The target is an aspartyl protease family protein from a Caldilineaceae bacterium.

Target sequence: MRSSSFQYSHTIYPPAPIAKFIVRGPQAEETLNGLLDSGSDATMIPLSILVQIGARFQSTDRIRTVGGGIQDVALYLVAIQIAGHNLYGIEAVATEYEDEIIIGRDVLNHLITILDGINSMTEIS

Starting minibinder sequence: MRTVDVRARAREVGRSWSVRVEIDGREFLVIARKTPESRRLGRFRARFSAVPDNELVELRVEIER

The two are predicted to dock like this:
Amino acid sequence: MRSSSFQYSHTIYPPAPIAKFIVRGPQAEETLNGLLDSGSDATMIPLSILVQIGARFQSTDRIRTVGGGIQDVALYLVAIQIAGHNLYGIEAVATEYEDEIIIGRDVLNHLITILDGINSMTEIS
Amino acid sequence: MRTVDVRARAREVGRSWSVRVEIDGREFLVIARKTPESRRLGRFRARFSAVPDNELVELRVEIER
């Protein structure tokens, strides 16, 4: 079994667990750094990146925001490669914010993830 | 779009089915959202693109007991 290690990002305050991953669509792929967020139901990727890789629009969905409101979001079909794992059929949420790259439970629930805040390192296997 | 009928073991993972399938000699781990119908009927559909061939694949999965 392979594991991959990633340093926390110190450009985010407080320092945050980031992992490198590849998002793939029919046309292209992009290497991204995403926040590991077990509090998020879904992986979130900027719409500009989803368009660039040719990701296919699947549907709209409703998500609950932190403020308690309901928001309609667009879901796009992608493949995710992270720490040697290839996950197909992921429906990523398109976000308007270019720096909002979130790896959510749709991905994390298929991985073993260790958040080592003492050493500012993430281990994924 | 290519449609593939499979009978496979599927794993429940949160709000998803997870299934390993072999298509044209390649193995894929494919994720699909659960629906009330999928659990009751023991079958579901999943969609993915198999890079690099760029073809959209729809799996019709019959869950193997």
């Amino acid at each position: 079994m392979r594991s991959s290690s990633f340093q926390y990002s110190h450009t985010i305050y407080p320092p945050a667990p980031i992992a490198k991953f590849i998002v793939r669509g029919p046309q292209a792929e992009e290497t991204l750094n995403g926040l590991l967020d077990s509090g998020s139901d879904a992986t979130m990727i900027p719409l500009s990146i989803l368009v660039q890789i040719g990701a296919r629009f699947q549907s709209t969905d409703r998500i609950r925001t932190v403020g308690g409101g309901i928001q309609d979001v667009a879901l796009y079909l992608v493949a995710i490669q992270i720490a040697g794992h290839n996950l197909y059929g992921i429906e990523a949420v398109a976000t308007e914010y270019e720096d909002e790259i979130i790896i959510g439970r749709d991905v994390l629930n298929h991985l073993i993830t260790i958040l080592d805040g003492i050493n500012s390192m993430t281990e994924i296997s | 779009m290519r449609t593939v009928d499979v009978r496979a073991r599927a794993r429940e993972v949160g709000r998803s089915w997870s299934v390993r399938v072999e298509i044209d000699g390649r193995e894929f781990l494919v994720i699909a959202r659960k629906t009330p119908e999928s659990r009751r009927l023991g079958r579901f559909r999943a969609r993915f693109s198999a890079v690099p061939d760029n073809e959209l694949v729809e799996l019709r999965v019959e869950i193997e007991r």

All structures and binding outcomes here are computed predictions, with no measured affinities behind them.

What happens when the binder's phenylalanine 48 is changed to tryptophan?

Prediction: Predicted affinity decreases sharply. Phe48 sits in a strand and packs against the target's Tyr88, whereas the tryptophan variant has no reliably modelled complex. Both side chains are aromatic, but the larger double ring may not fit here. The starting design remains the reference, the best design so far.

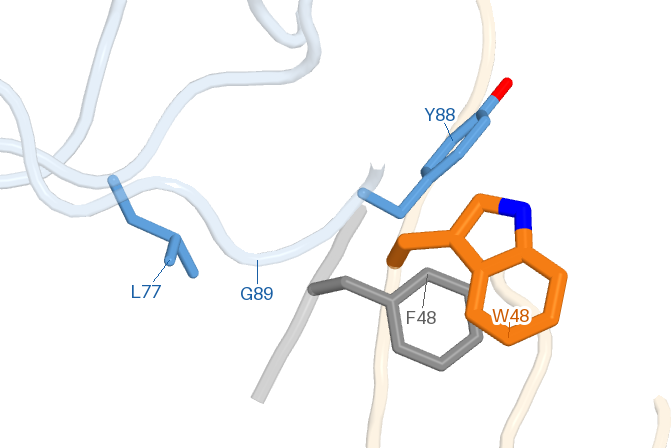
Phenylalanine 48 to tryptophan near target Leu77, Tyr88 and Gly89, with the old side chain gray, the new one orange and target residues blue. Throughout, dashed lines are the polar contacts of just the one model drawn; only those that persist from model to model count as bonds in the text.

How does the binder fare with serine 49 to phenylalanine, one position along the same strand?

Prediction: The change is predicted to boost binding. Serine only grazes the target's Pro26, Leu77 and Tyr88, while phenylalanine rests against Pro26, Arg56 and Leu77. The ring probably covers nonpolar surface that serine leaves exposed. The binder's Arg47 also comes near the like-charged target Arg56, but the variant comes out ahead and becomes the reference.

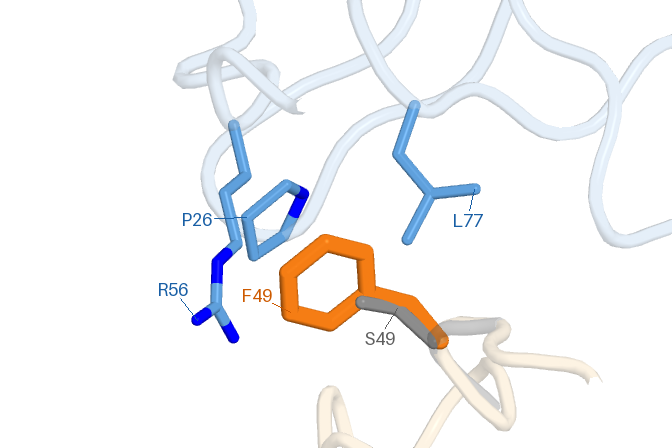
Serine 49 to phenylalanine, with target Pro26, Arg56 and Leu77.

What is the effect of valine 30 to leucine in the binder?

Prediction: This is expected to reduce affinity greatly. Val30 lies in the strand that pairs with the target's backbone, and it only brushes target Tyr88. With leucine, no dependable binding arrangement emerges. A light contact need not mean spare room, and the longer side chain may disturb the pairing. Valine stays.

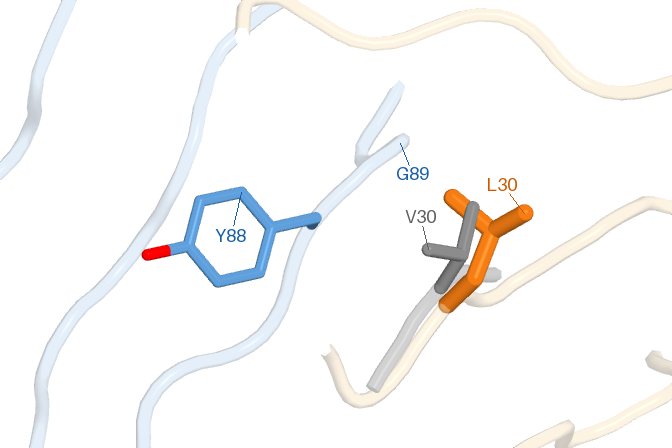
Valine 30 to leucine, with target Tyr88 and Gly89.

What follows from changing the binder's leucine 29 to glutamate?

Prediction: Predicted affinity is essentially unchanged. Like leucine, glutamate lies against the target's Leu87 and keeps the backbone hydrogen bond to target Tyr88. That bond does not involve the side chain, which may explain why a charged residue is tolerated. The reference keeps leucine.

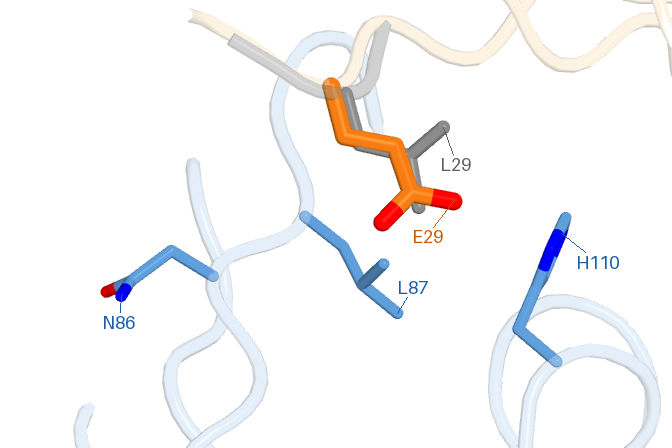
Leucine 29 to glutamate, with target Asn86, Leu87 and His110.

How does isoleucine 31 to tyrosine affect the binder?

Prediction: It is predicted to diminish binding severely. Ile31 makes a backbone hydrogen bond with the target's Tyr88 and nestles against target Ile90 and His110. The tyrosine variant cannot be placed on the target with confidence. This spot seems to suit a compact, branched hydrocarbon better than a ring with a polar group, and isoleucine is retained.

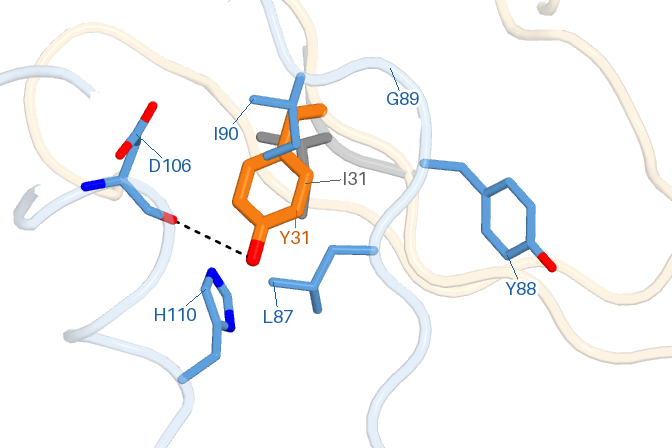
Isoleucine 31 to tyrosine, with target Leu87, Tyr88, Gly89, Ile90, Asp106 and His110.

What does valine 30 to tryptophan do in the binder's pairing strand?

Prediction: Again, predicted affinity decreases steeply. Valine's slight contact with target Tyr88 gives way to a complex too uncertain to interpret. Tryptophan could stack on a tyrosine in principle, but the result suggests too little space for it. The reference is unchanged.

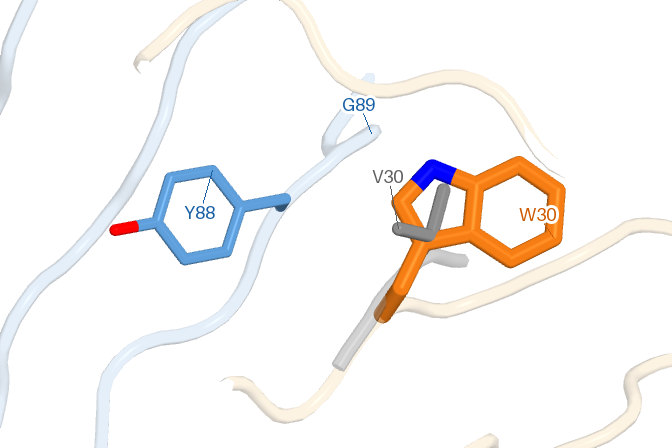
Valine 30 to tryptophan, with target Tyr88 and Gly89.

How does the design respond when the binder's valine 13 becomes tyrosine?

Prediction: The change is expected to reduce affinity. From their strand, both valine and tyrosine lean on Asn109 and His110 in a target helix, so the contacts alone do not explain the loss. The small aliphatic side chain may simply fit that surface better, and it is kept.

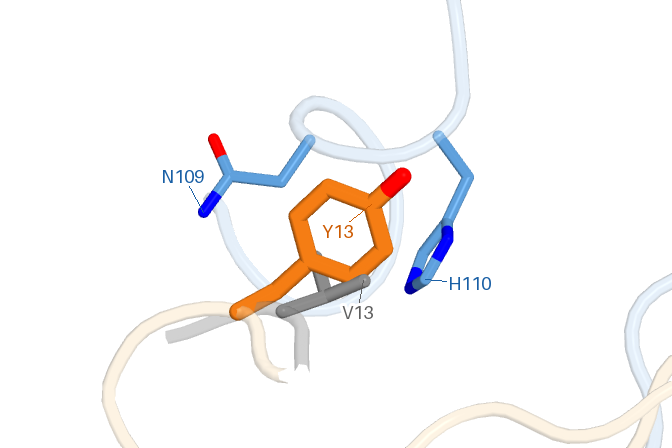
Valine 13 to tyrosine, with target Asn109 and His110.

What comes of leucine 56 to histidine in the binder?

Prediction: A large decrease in affinity is predicted. Leu56, a strand residue, packs against the target's Arg56, and the histidine variant yields no trustworthy complex. Arginine has a hydrocarbon stem beneath its charged tip, which leucine may cover better than a polar ring can. Leucine stays.

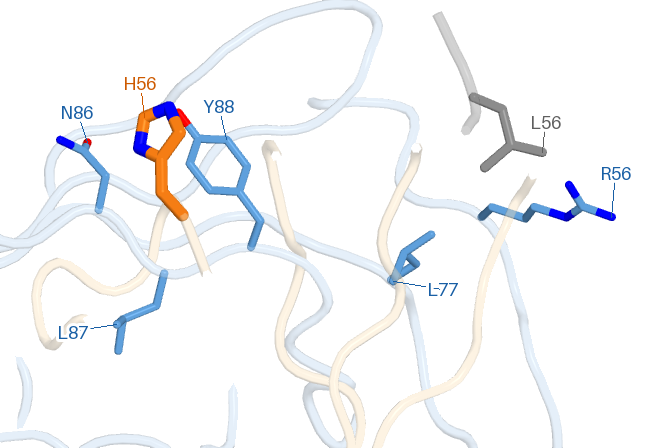
Leucine 56 to histidine, laid onto the earlier design's pose, with target Arg56, Leu77, Asn86, Leu87 and Tyr88.

What happens with the binder's valine 30 changed to isoleucine?

Prediction: This is predicted to diminish binding strongly. Isoleucine packs against target Tyr88, which valine only skims, so closer contact does not ensure a better design. The contacts show no clear cause, but all three larger replacements fare badly, suggesting a tight size limit. The reference keeps Val30.

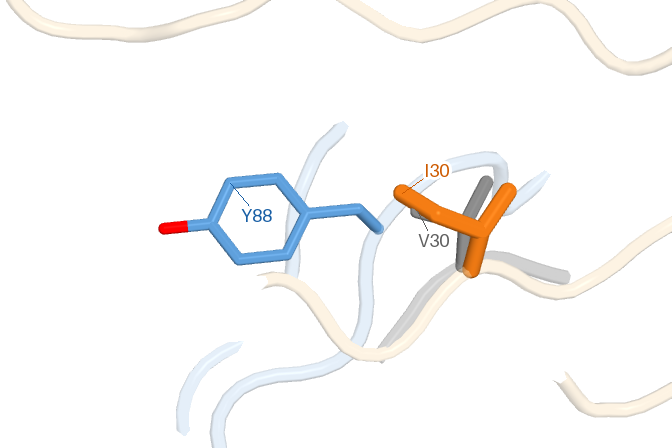
Valine 30 to isoleucine, with target Tyr88.

What is the result of phenylalanine 28 to valine in the binder?

Prediction: Predicted affinity decreases drastically. Phe28 lies in the pairing strand with its ring against the target's Tyr88, and with valine the binder finds no convincing placement. Valine is also hydrophobic, but it probably lacks the reach and flat face this contact needs. The change is dropped.

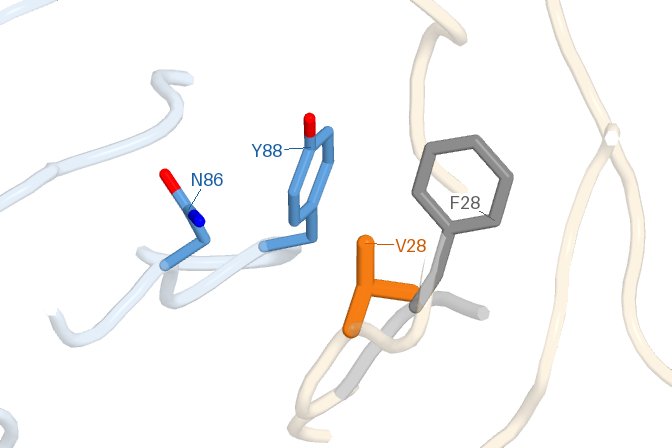
Phenylalanine 28 to valine, with target Asn86 and Tyr88.

How does the binder do with asparagine 54 to glycine?

Prediction: This variant is expected to enhance affinity. Asn54 packs on the target's Pro26 and hydrogen bonds to its backbone, whereas glycine makes only glancing contact with Pro26 and Gln27. Meanwhile, the binder's Asp53 gains a backbone hydrogen bond to target Gln27. Glycine's small size and flexibility may let the adjoining binder loop settle into a better position. The new reference carries Phe49 and Gly54.

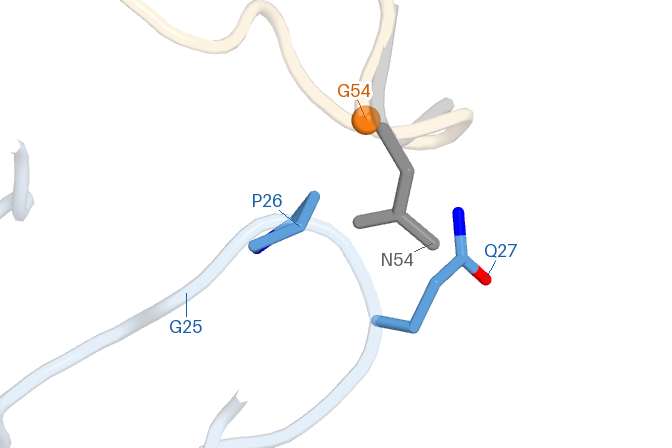
Asparagine 54 to glycine, with target Gly25, Pro26 and Gln27.

What does changing the binder's serine 16 to tyrosine do?

Prediction: It is predicted to diminish binding. Ser16, in a strand, has no consistent contact with the target. Tyrosine reaches target Asp106, and the binder's Val51 now packs on target Tyr88. These additions do not explain the decline, though covering an aspartate with a ring could cost it favorable contact with water. Serine is retained.

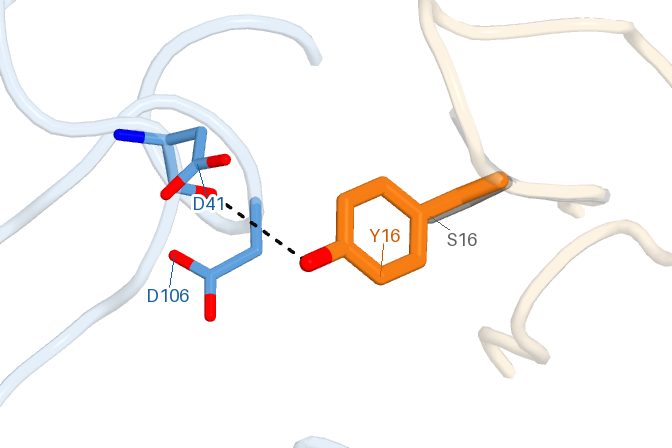
Serine 16 to tyrosine, with target Asp41 and Asp106.

What is the outcome of phenylalanine 49 to leucine in the binder?

Prediction: A steep fall in affinity is expected. Phenylalanine spans the target's Pro26, Arg56 and Leu77, while leucine meets only Gly25 and Pro26. The binder's Asp53 also loses its hydrogen bond to target Gln27. Binder Val51 picks up target Arg24 and Tyr88, and binder Arg47 leaves target Arg56, but neither shift compensates. Together with the serine comparison, this suggests that the patch needs a broad ring. Phe49 stays.

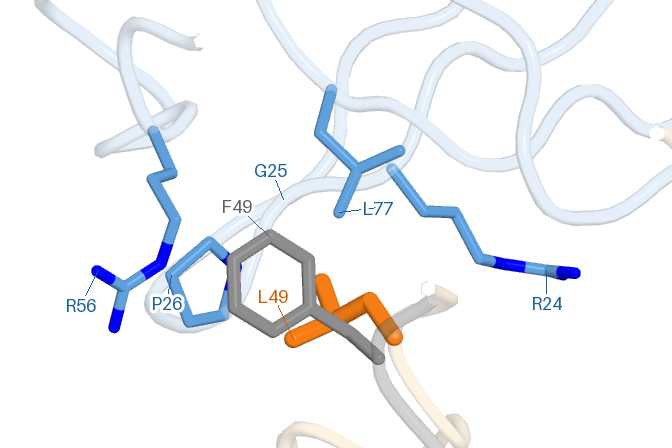
Phenylalanine 49 to leucine, with target Arg24, Gly25, Pro26, Arg56 and Leu77.

How does phenylalanine 28 to tyrosine affect the binder?

Prediction: Here, predicted affinity increases. Both rings pack against the target's Tyr88, and no new hydrogen bond appears, so the contacts leave the gain unexplained. Unlike valine, tyrosine preserves the aromatic face, and its hydroxyl may suit a partly exposed position. Tyr28 joins Phe49 and Gly54 in the reference.

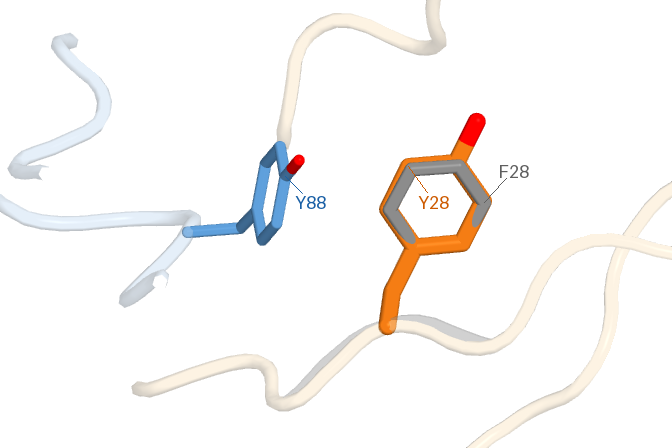
Phenylalanine 28 to tyrosine, with target Tyr88.

What does the binder's leucine 29 to glutamate do now that Tyr28 and Gly54 are present?

Prediction: As before, little change in affinity is expected. Packing on target Leu87 and the backbone hydrogen bond to target Tyr88 both persist. The same result in two backgrounds supports the idea that this position contributes mainly through its backbone. Leucine remains.

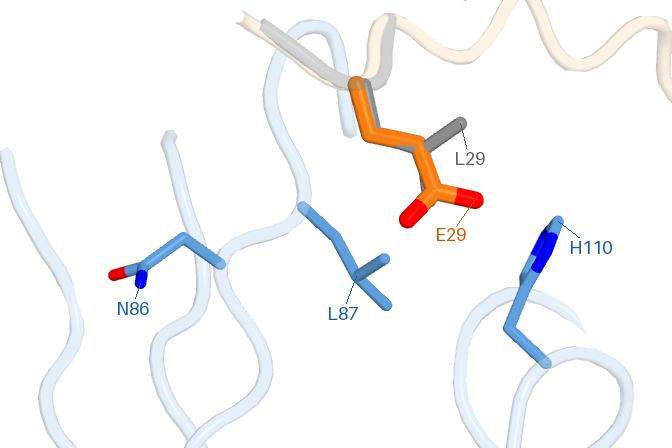
Leucine 29 to glutamate, with target Asn86, Leu87 and His110.

What happens when valine 51, in a binder loop, becomes methionine?

Prediction: Predicted affinity holds about steady. Valine scarcely reaches the target's Tyr88, while the longer methionine packs against it. The benefit of that contact may be offset by the cost of ordering a flexible side chain. The reference keeps valine.

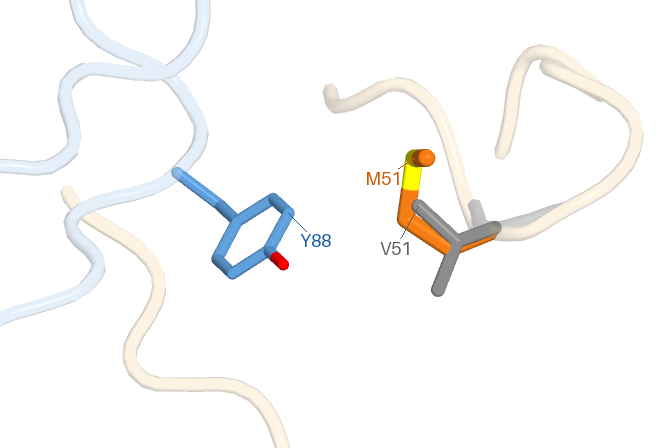
Valine 51 to methionine, with target Tyr88.

How does the binder fare with isoleucine 31 to histidine?

Prediction: The change is expected to reduce affinity. Histidine keeps the backbone hydrogen bond to the target's Tyr88 and the contact with Ile90, but it trades target His110 for Gly89 and Asp106. The predicted loss is milder than with the larger tyrosine, and both results suggest a preference for aliphatic packing. Ile31 stays.

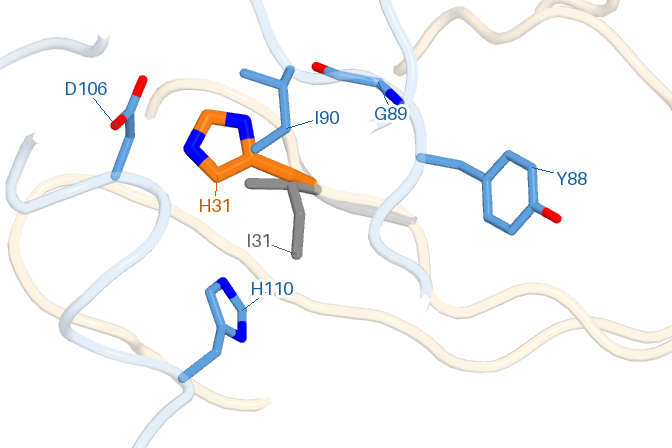
Isoleucine 31 to histidine, with target Tyr88, Gly89, Ile90, Asp106 and His110.

What is the effect of aspartate 53 to glutamine in the binder?

Prediction: Binding is predicted to stay much the same. Either residue makes the backbone hydrogen bond from this loop to the target's Gln27, so the side chain's charge appears to matter little. Aspartate is kept.

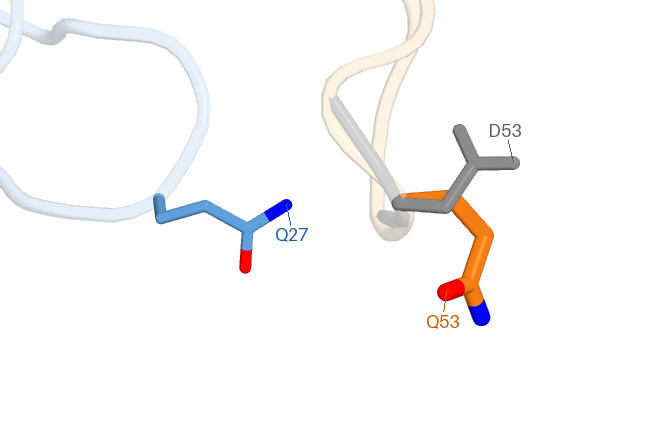
Aspartate 53 to glutamine, with target Gln27.

The best design overall combines serine 49 to phenylalanine, asparagine 54 to glycine and phenylalanine 28 to tyrosine. Its interface is modelled with confidence, and it is predicted to bind far better than the starting design.

Final sequence: MRTVDVRARAREVGRSWSVRVEIDGREYLVIARKTPESRRLGRFRARFFAVPDGELVELRVEIER

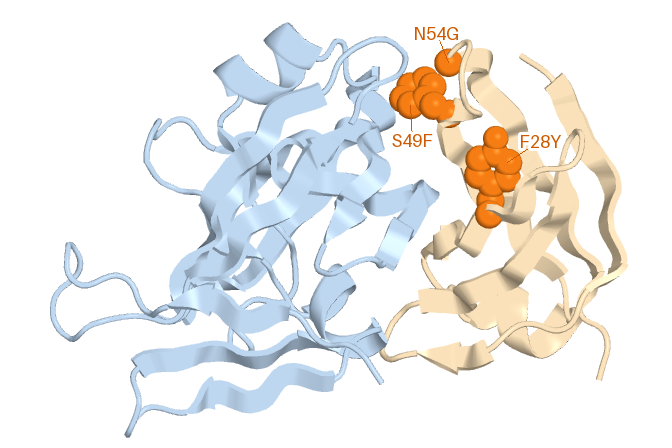
The whole final complex, with the target pale blue, the binder pale orange and side chains that differ from the start as orange spheres.

The predictions favor a binder that pairs a strand with the target's backbone at Tyr88, through binder residues 29 and 31, and surrounds that tyrosine with closely fitted side chains. On the binder, this means an aromatic ring at 28, preferably tyrosine, with valine at 30 and phenylalanine at 48. Isoleucine at 31 and valine at 13 suit the target surface formed by Ile90, Asn109 and His110.

Around the target's Pro26, Arg56 and Leu77, the predictions favor phenylalanine at binder position 49 and leucine at 56, with glycine at 54 beside the loop that bonds to target Gln27. Salt bridges from binder Arg15 to target Asp41 and from binder Arg33 to target Asp61 appear in both the starting and final models, though their worth is untested. Binder positions 29, 51 and 53 tolerate the substitutions tried.

The predictions argue against enlarging binder residues 30 or 48, removing the rings at 28 or 49, and placing tyrosine at 13, 16 or 31 or histidine at 31 or 56. On this target, they favor side chains that match the available space over added bulk or extra contact alone.